Q: How does a nanobody grip a largely helical surface where lysines and arginines sit among aromatic and aliphatic side chains? The target is excisionase from Enterobacterales.

Target: MINLDCIPISAYCQYTGESVEAINKRLQRQFWIEGVHVLKVNGAKERWIDLVEVSKWARRNKMNLSSLGG

Starting nanobody: ELQLVESGGGLVQAGGSLTVSCAASGDTIGILIMGWSRQAPGKERELVAEITFLGRTYYADTVKGRFTISRDNAKNTLYLQMNSLKPEDTAMYYCAALRAVDLYAVVHWGQGTQVTVSG

Predicted complex (target, then binder):
């Protein structure tokens, strides 16, 4: 089976509840990088999210919310 | 709010097996990664295993081949099957879930379940 680690930005937003605007802010602030986490694919209607890169980002940039709250 | 509750810990003899579980409840939308970490007395918390929402897994070298992480999305439950247990595996085992919030990846932790391996 082909590894399907990329999904359309609309599917990512539906799964996460995040808006496209939130993703654009993350890109603007350079927490995510064009061509790495968010891809423009020739022939595609919309941008795609590279979930392998997002997973790497999550592991490197995590904050402990329980520690912050407690 | 997201809540994570671990269970299934206990006392087991070396060479034995044990499954620990983590039930997720509340605001469970958008979890990118779930995982298990452990902390033995006097040691730093260490990553044991992770699974992404698409099912890709990662394991620490110290548990590779002995432990298996899995999740049941219908039950919002994460599992860690631990085989060939050693006294060195004795630790408090913590469930974690990571989400993107605003600019950051945010981790939520459970309270832990104790695993003790004797012999």

A: It has to balance nonpolar packing against the needs of charged groups. All structures and binding outcomes here are computed predictions, with nothing measured experimentally. Numbering runs sequentially along each chain, without an antibody scheme.

Q: Do L to I at position 98 and D to E at position 102, both in CDR3, make a better binder than the start?

A: Yes, it is predicted to be better, and both substitutions carry forward. I98 still packs against target A58 and K62, and E102 keeps the backbone hydrogen bond to target R26. Binder L54 gains contact with target I7 and Y15. Neither substitution can be credited alone.

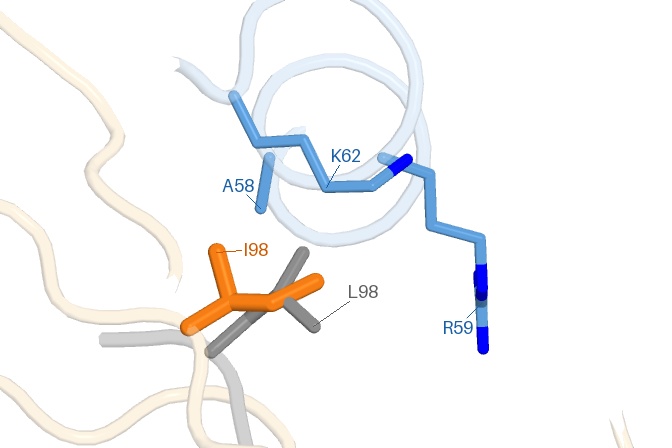
L to I at position 98, with the old side chain gray, the new one orange, and target A58, R59 and K62 blue. The close-ups each come from a single predicted structure, whose polar contacts are dashed; the text counts only contacts that most of the models share.

Q: What happens to affinity with L to W at position 103?

A: Predicted affinity falls far below that of the best design so far. L103, in CDR3, lies against target K25, R29 and F31. The mutant has no reliable pose, perhaps because tryptophan is too bulky there.

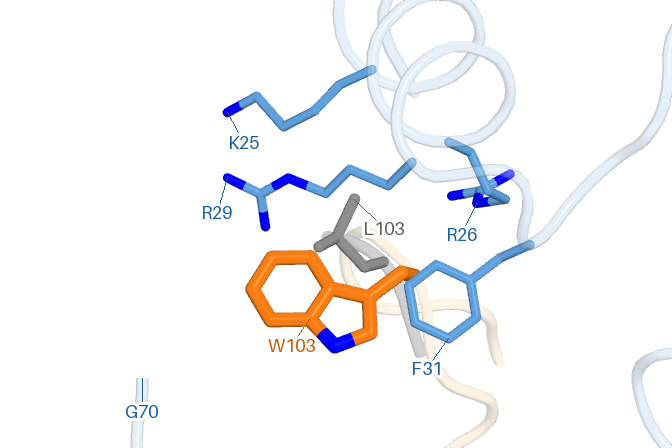
L to W at position 103, with target K25, R26, R29 and F31.

Q: How does the mutant with E to W at position 50 bind?

A: Far more weakly, by prediction, and its placement is uncertain. E50 in CDR2 forms a salt bridge with target R59, which an uncharged ring cannot reproduce.

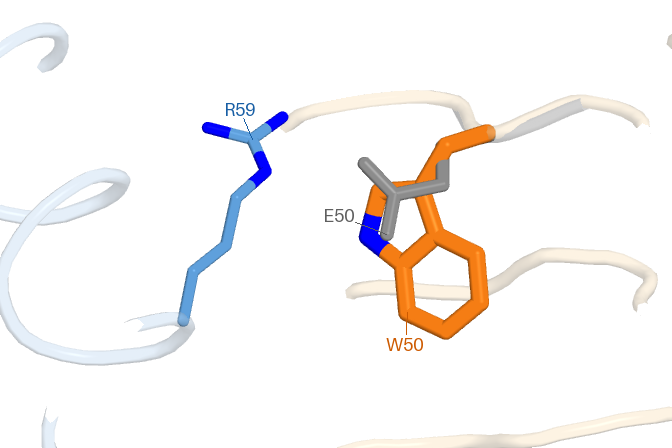
E to W at position 50, laid onto the earlier pose beside target R59.

Q: Up, down or flat: binding after L to S at position 103?

A: Sharply down, as modelled. Serine reaches target F31 but loses K25 and R29, probably being too short to cover their hydrocarbon stems.

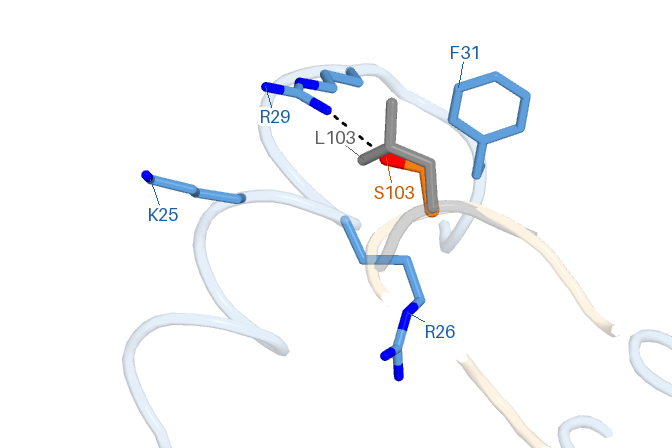
L to S at position 103, with target K25, R26, R29 and F31.

Q: Does T to Y at position 52 improve on the best design so far?

A: No, it is predicted to be a poorer binder. T52 in CDR2 only grazes target S55, whereas tyrosine packs against it and hydrogen bonds to target R59. These added contacts do not explain the decline.

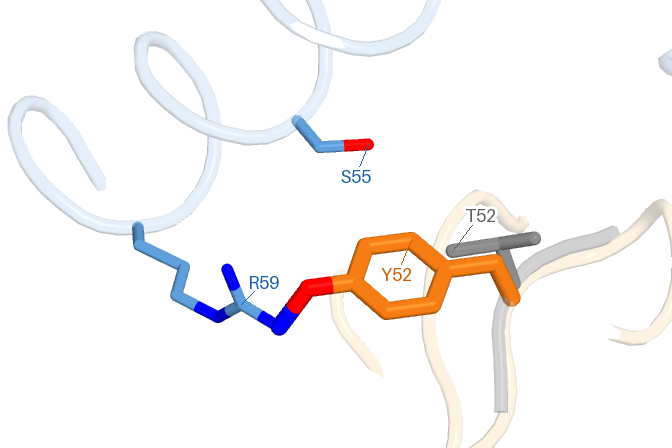
T to Y at position 52, with target S55 and R59.

Q: What do F to Q at position 53 and L to K at position 103 do to affinity?

A: Computed affinity drops steeply, and no dependable pose emerges. F53 in CDR2 sits against target Y12, Y15, T16 and L51. Both substitutions put polar groups where nonpolar ones pack, so either could be responsible.

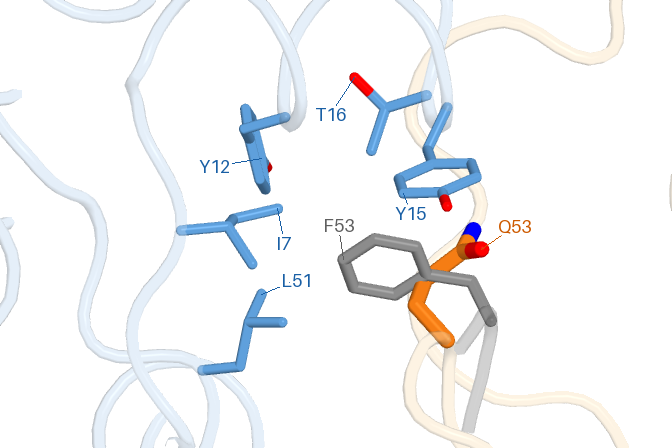
F to Q at position 53, with target Y12, Y15, T16 and L51.

Q: Describe binding with L to D at position 54 and A to R at position 100.

A: It is expected to be much weaker, with the complex left unresolved. Binder L54 contacts target I7, Y15 and L51, while the small A100 rests on target W57. Charge probably suits neither spot, though the effects are not separated.

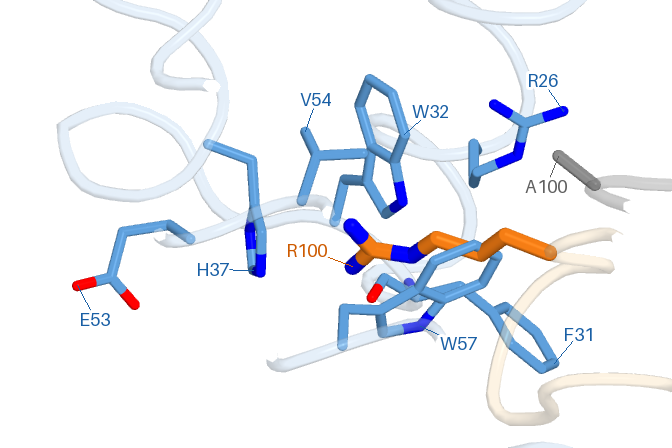
A to R at position 100, laid onto the earlier pose near target R26, F31, V54 and W57.

Q: Which way does binding go with R to Y at position 56 and I to F at position 98?

A: Far down in the prediction, with no trustworthy pose. Tyrosine cannot keep R56's salt bridge to target D5, and phenylalanine may crowd target A58 and K62, where I98 fits.

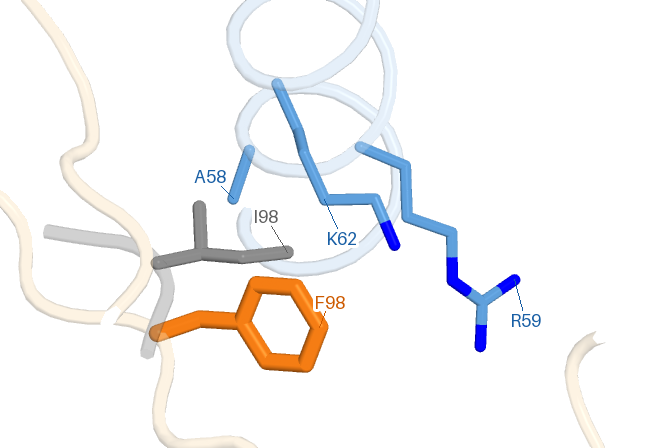
I to F at position 98, with target A58, R59 and K62.

Q: Is the mutant with E to Y at position 102 and V to R at position 106 a better binder?

A: No, it is modelled as poorer. Y102 keeps the backbone bond to target R26 and adds packing on A22 and K25, while binder F53 gains target I7. R106, like valine, touches target L65. A charge beside that leucine may be costly, but the contacts do not settle the cause.

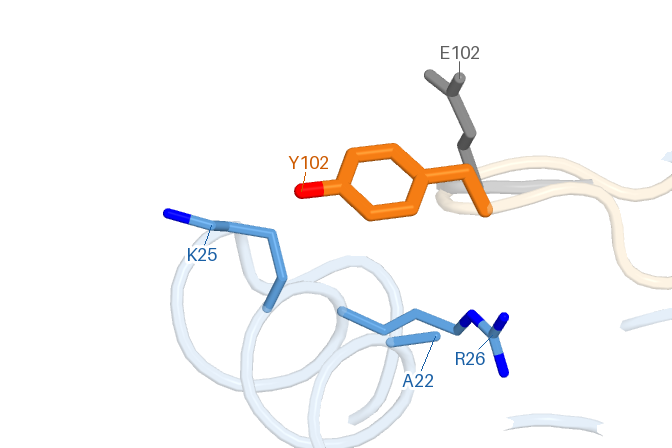
E to Y at position 102, with target A22, K25 and R26.

Q: How does affinity respond to I to Q at position 33 and L to M at position 103?

A: It is predicted to fall a long way. I33 in CDR1 packs against target S55 and R59, which glutamine merely brushes. Methionine keeps target R29 and F31 but loses K25. Binder I29 also parts from target E18, and binder I98 from target K62, suggesting a generally looser fit.

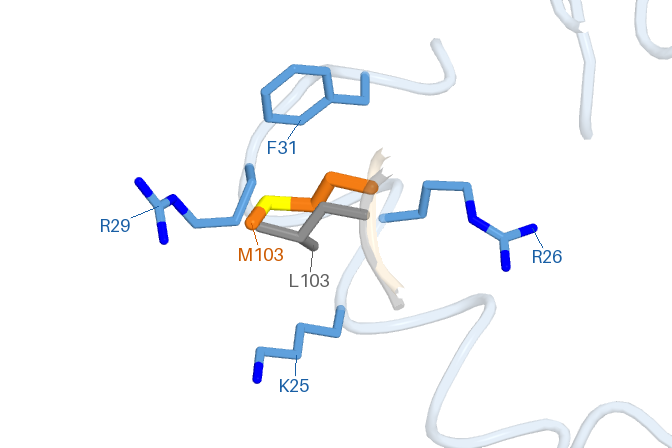
L to M at position 103, with target K25, R26, R29 and F31.

Q: How does L to R at position 103 compare with the best design so far?

A: Predicted binding is much weaker, and the mutant cannot be placed with confidence. Where leucine packs against target K25 and R29, arginine plausibly meets repulsion.

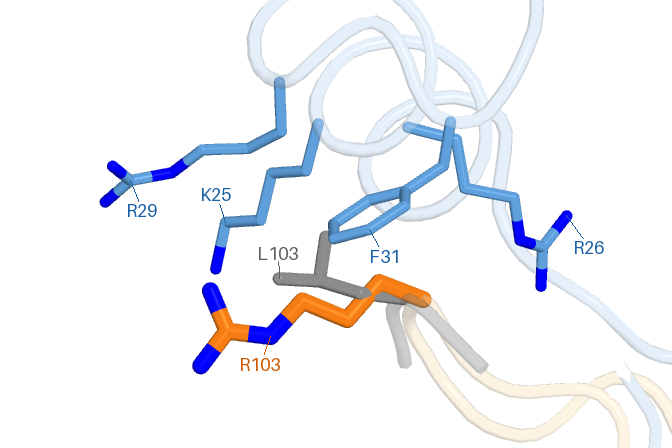
L to R at position 103, with target K25, R26, R29 and F31.

Q: Up, down or flat after I to L at position 33?

A: About flat, as computed, so I33 stays. Leucine, similarly sized and nonpolar, preserves the packing on target S55 and R59, although binder I29 loses target E18.

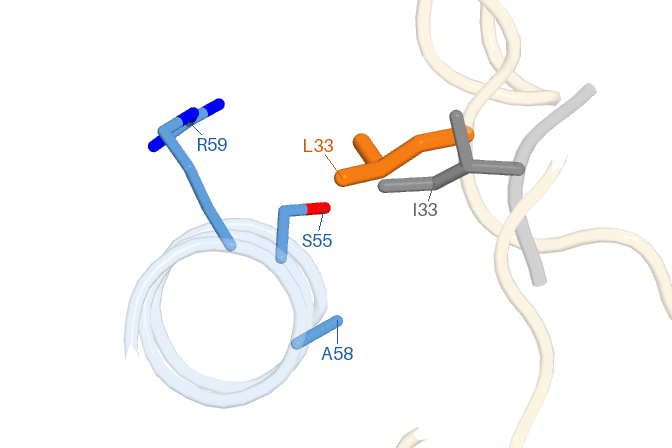
I to L at position 33, with target S55, A58 and R59.

Q: Do I to Q at position 33 and A to N at position 100 give a better binder?

A: No, a far poorer one is predicted, with no settled pose. Polar amides replace the side chains lying against target S55, R59 and W57, and may shed water without compensating hydrogen bonds.

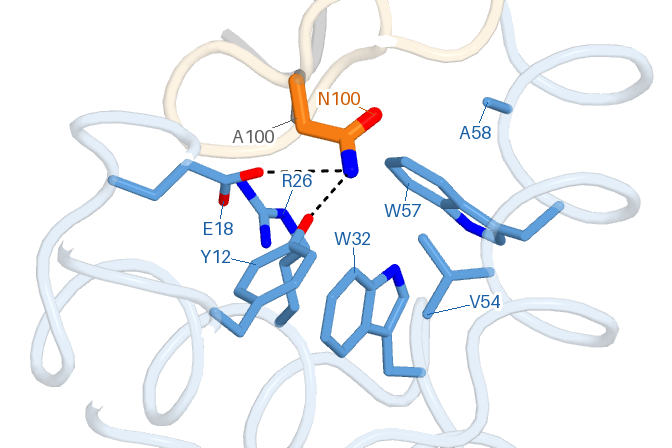
A to N at position 100, with target Y12, V54, W57 and A58.

Q: What happens to affinity with I to H at position 29 and L to D at position 103?

A: Modelled affinity falls. I29 in CDR1 packs against target G17 and E18, whereas histidine only skims T16 and G17. D103 keeps target F31 and forms a salt bridge with target R29, but gives up K25.

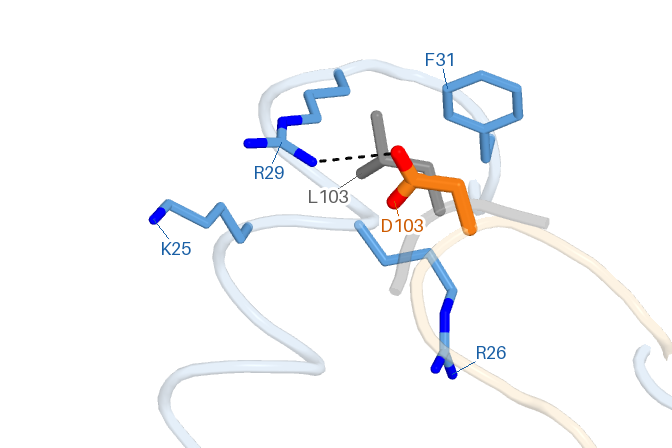
L to D at position 103, with target K25, R26, R29 and F31.

Q: Describe binding with L to D at position 103 alone.

A: It is predicted to be far weaker than for the best design so far. The salt bridge to target R29 forms again but apparently cannot replace leucine's packing. In CDR1, I29 loses target G17 and E18, and G30 loses its backbone bond to target T16, while I31 gains one to target Y15. Why the mutant that also carries H29 suffers less is unclear.

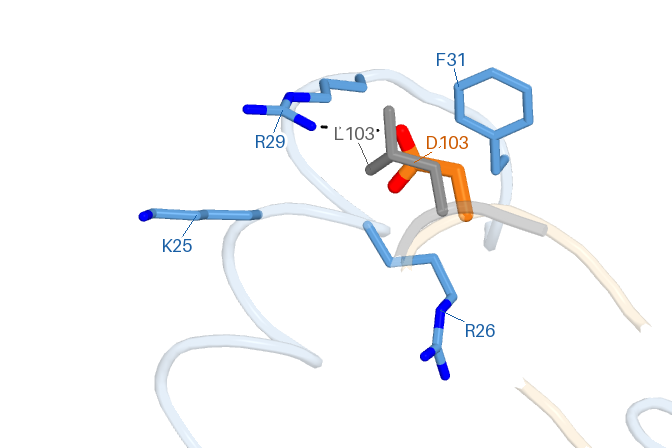
L to D at position 103, beside target K25, R26, R29 and F31.

Q: Up, down or flat with E to L at position 102?

A: Steeply down, by prediction, with no reliable pose. E102 bonds to target R26 through the backbone, so that contact alone does not explain it. An acidic side chain may suit these basic surroundings better.

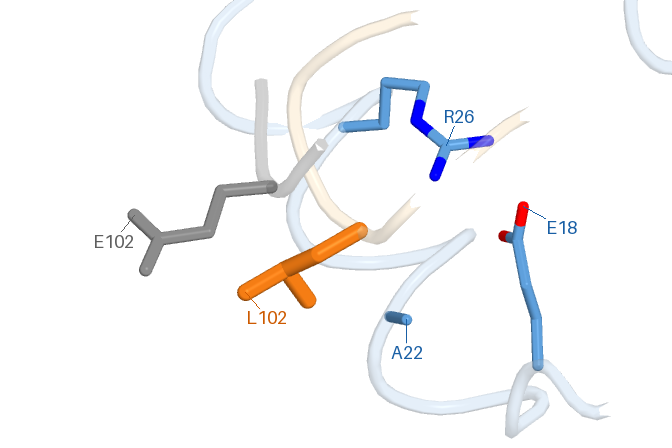
E to L at position 102, with target E18, A22 and R26.

Q: Does F to L at position 53 make a better binder?

A: Yes, it is predicted to be better, and the substitution is kept. Leucine retains target Y12, Y15, T16 and L51, while binder L54 loses target I7. The smaller side chain may fit more comfortably, though the contacts show no obvious gain.

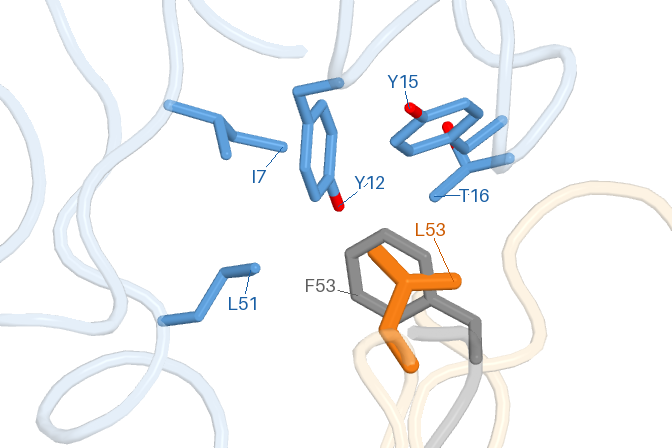
F to L at position 53, with target I7, Y12, Y15, T16 and L51.

Q: Which design ranks highest overall?

A: The one with L53, I98 and E102, whose predicted binding is far better than the start's and whose interface is confidently modelled.

Its sequence: ELQLVESGGGLVQAGGSLTVSCAASGDTIGILIMGWSRQAPGKERELVAEITLLGRTYYADTVKGRFTISRDNAKNTLYLQMNSLKPEDTAMYYCAAIRAVELYAVVHWGQGTQVTVSG

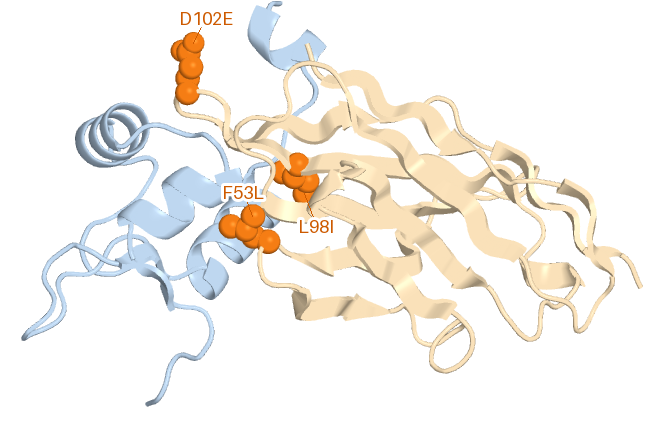
The whole final complex, target pale blue and binder pale orange, with side chains that differ from the start as orange spheres.

Q: What does this target want from a binder?

A: The predictions favor moderately sized nonpolar side chains. The clearest case is binder L103 against target K25, R29 and F31, where tryptophan, serine, arginine and aspartate each do much worse. Leucine beats phenylalanine at 53, and isoleucine or leucine serves at 33. Binder L54, I98 and a small A100 also look suitable, on evidence from paired substitutions only.

The favored design pairs binder E50 with target R59 and binder R56 with target D5, keeps an acid at 102, and bonds the backbone of binder A105 and V107 to target M63. The predictions argue against large aromatics at 50 and 52, leucine at 102, and polar or charged replacements at the nonpolar packing positions.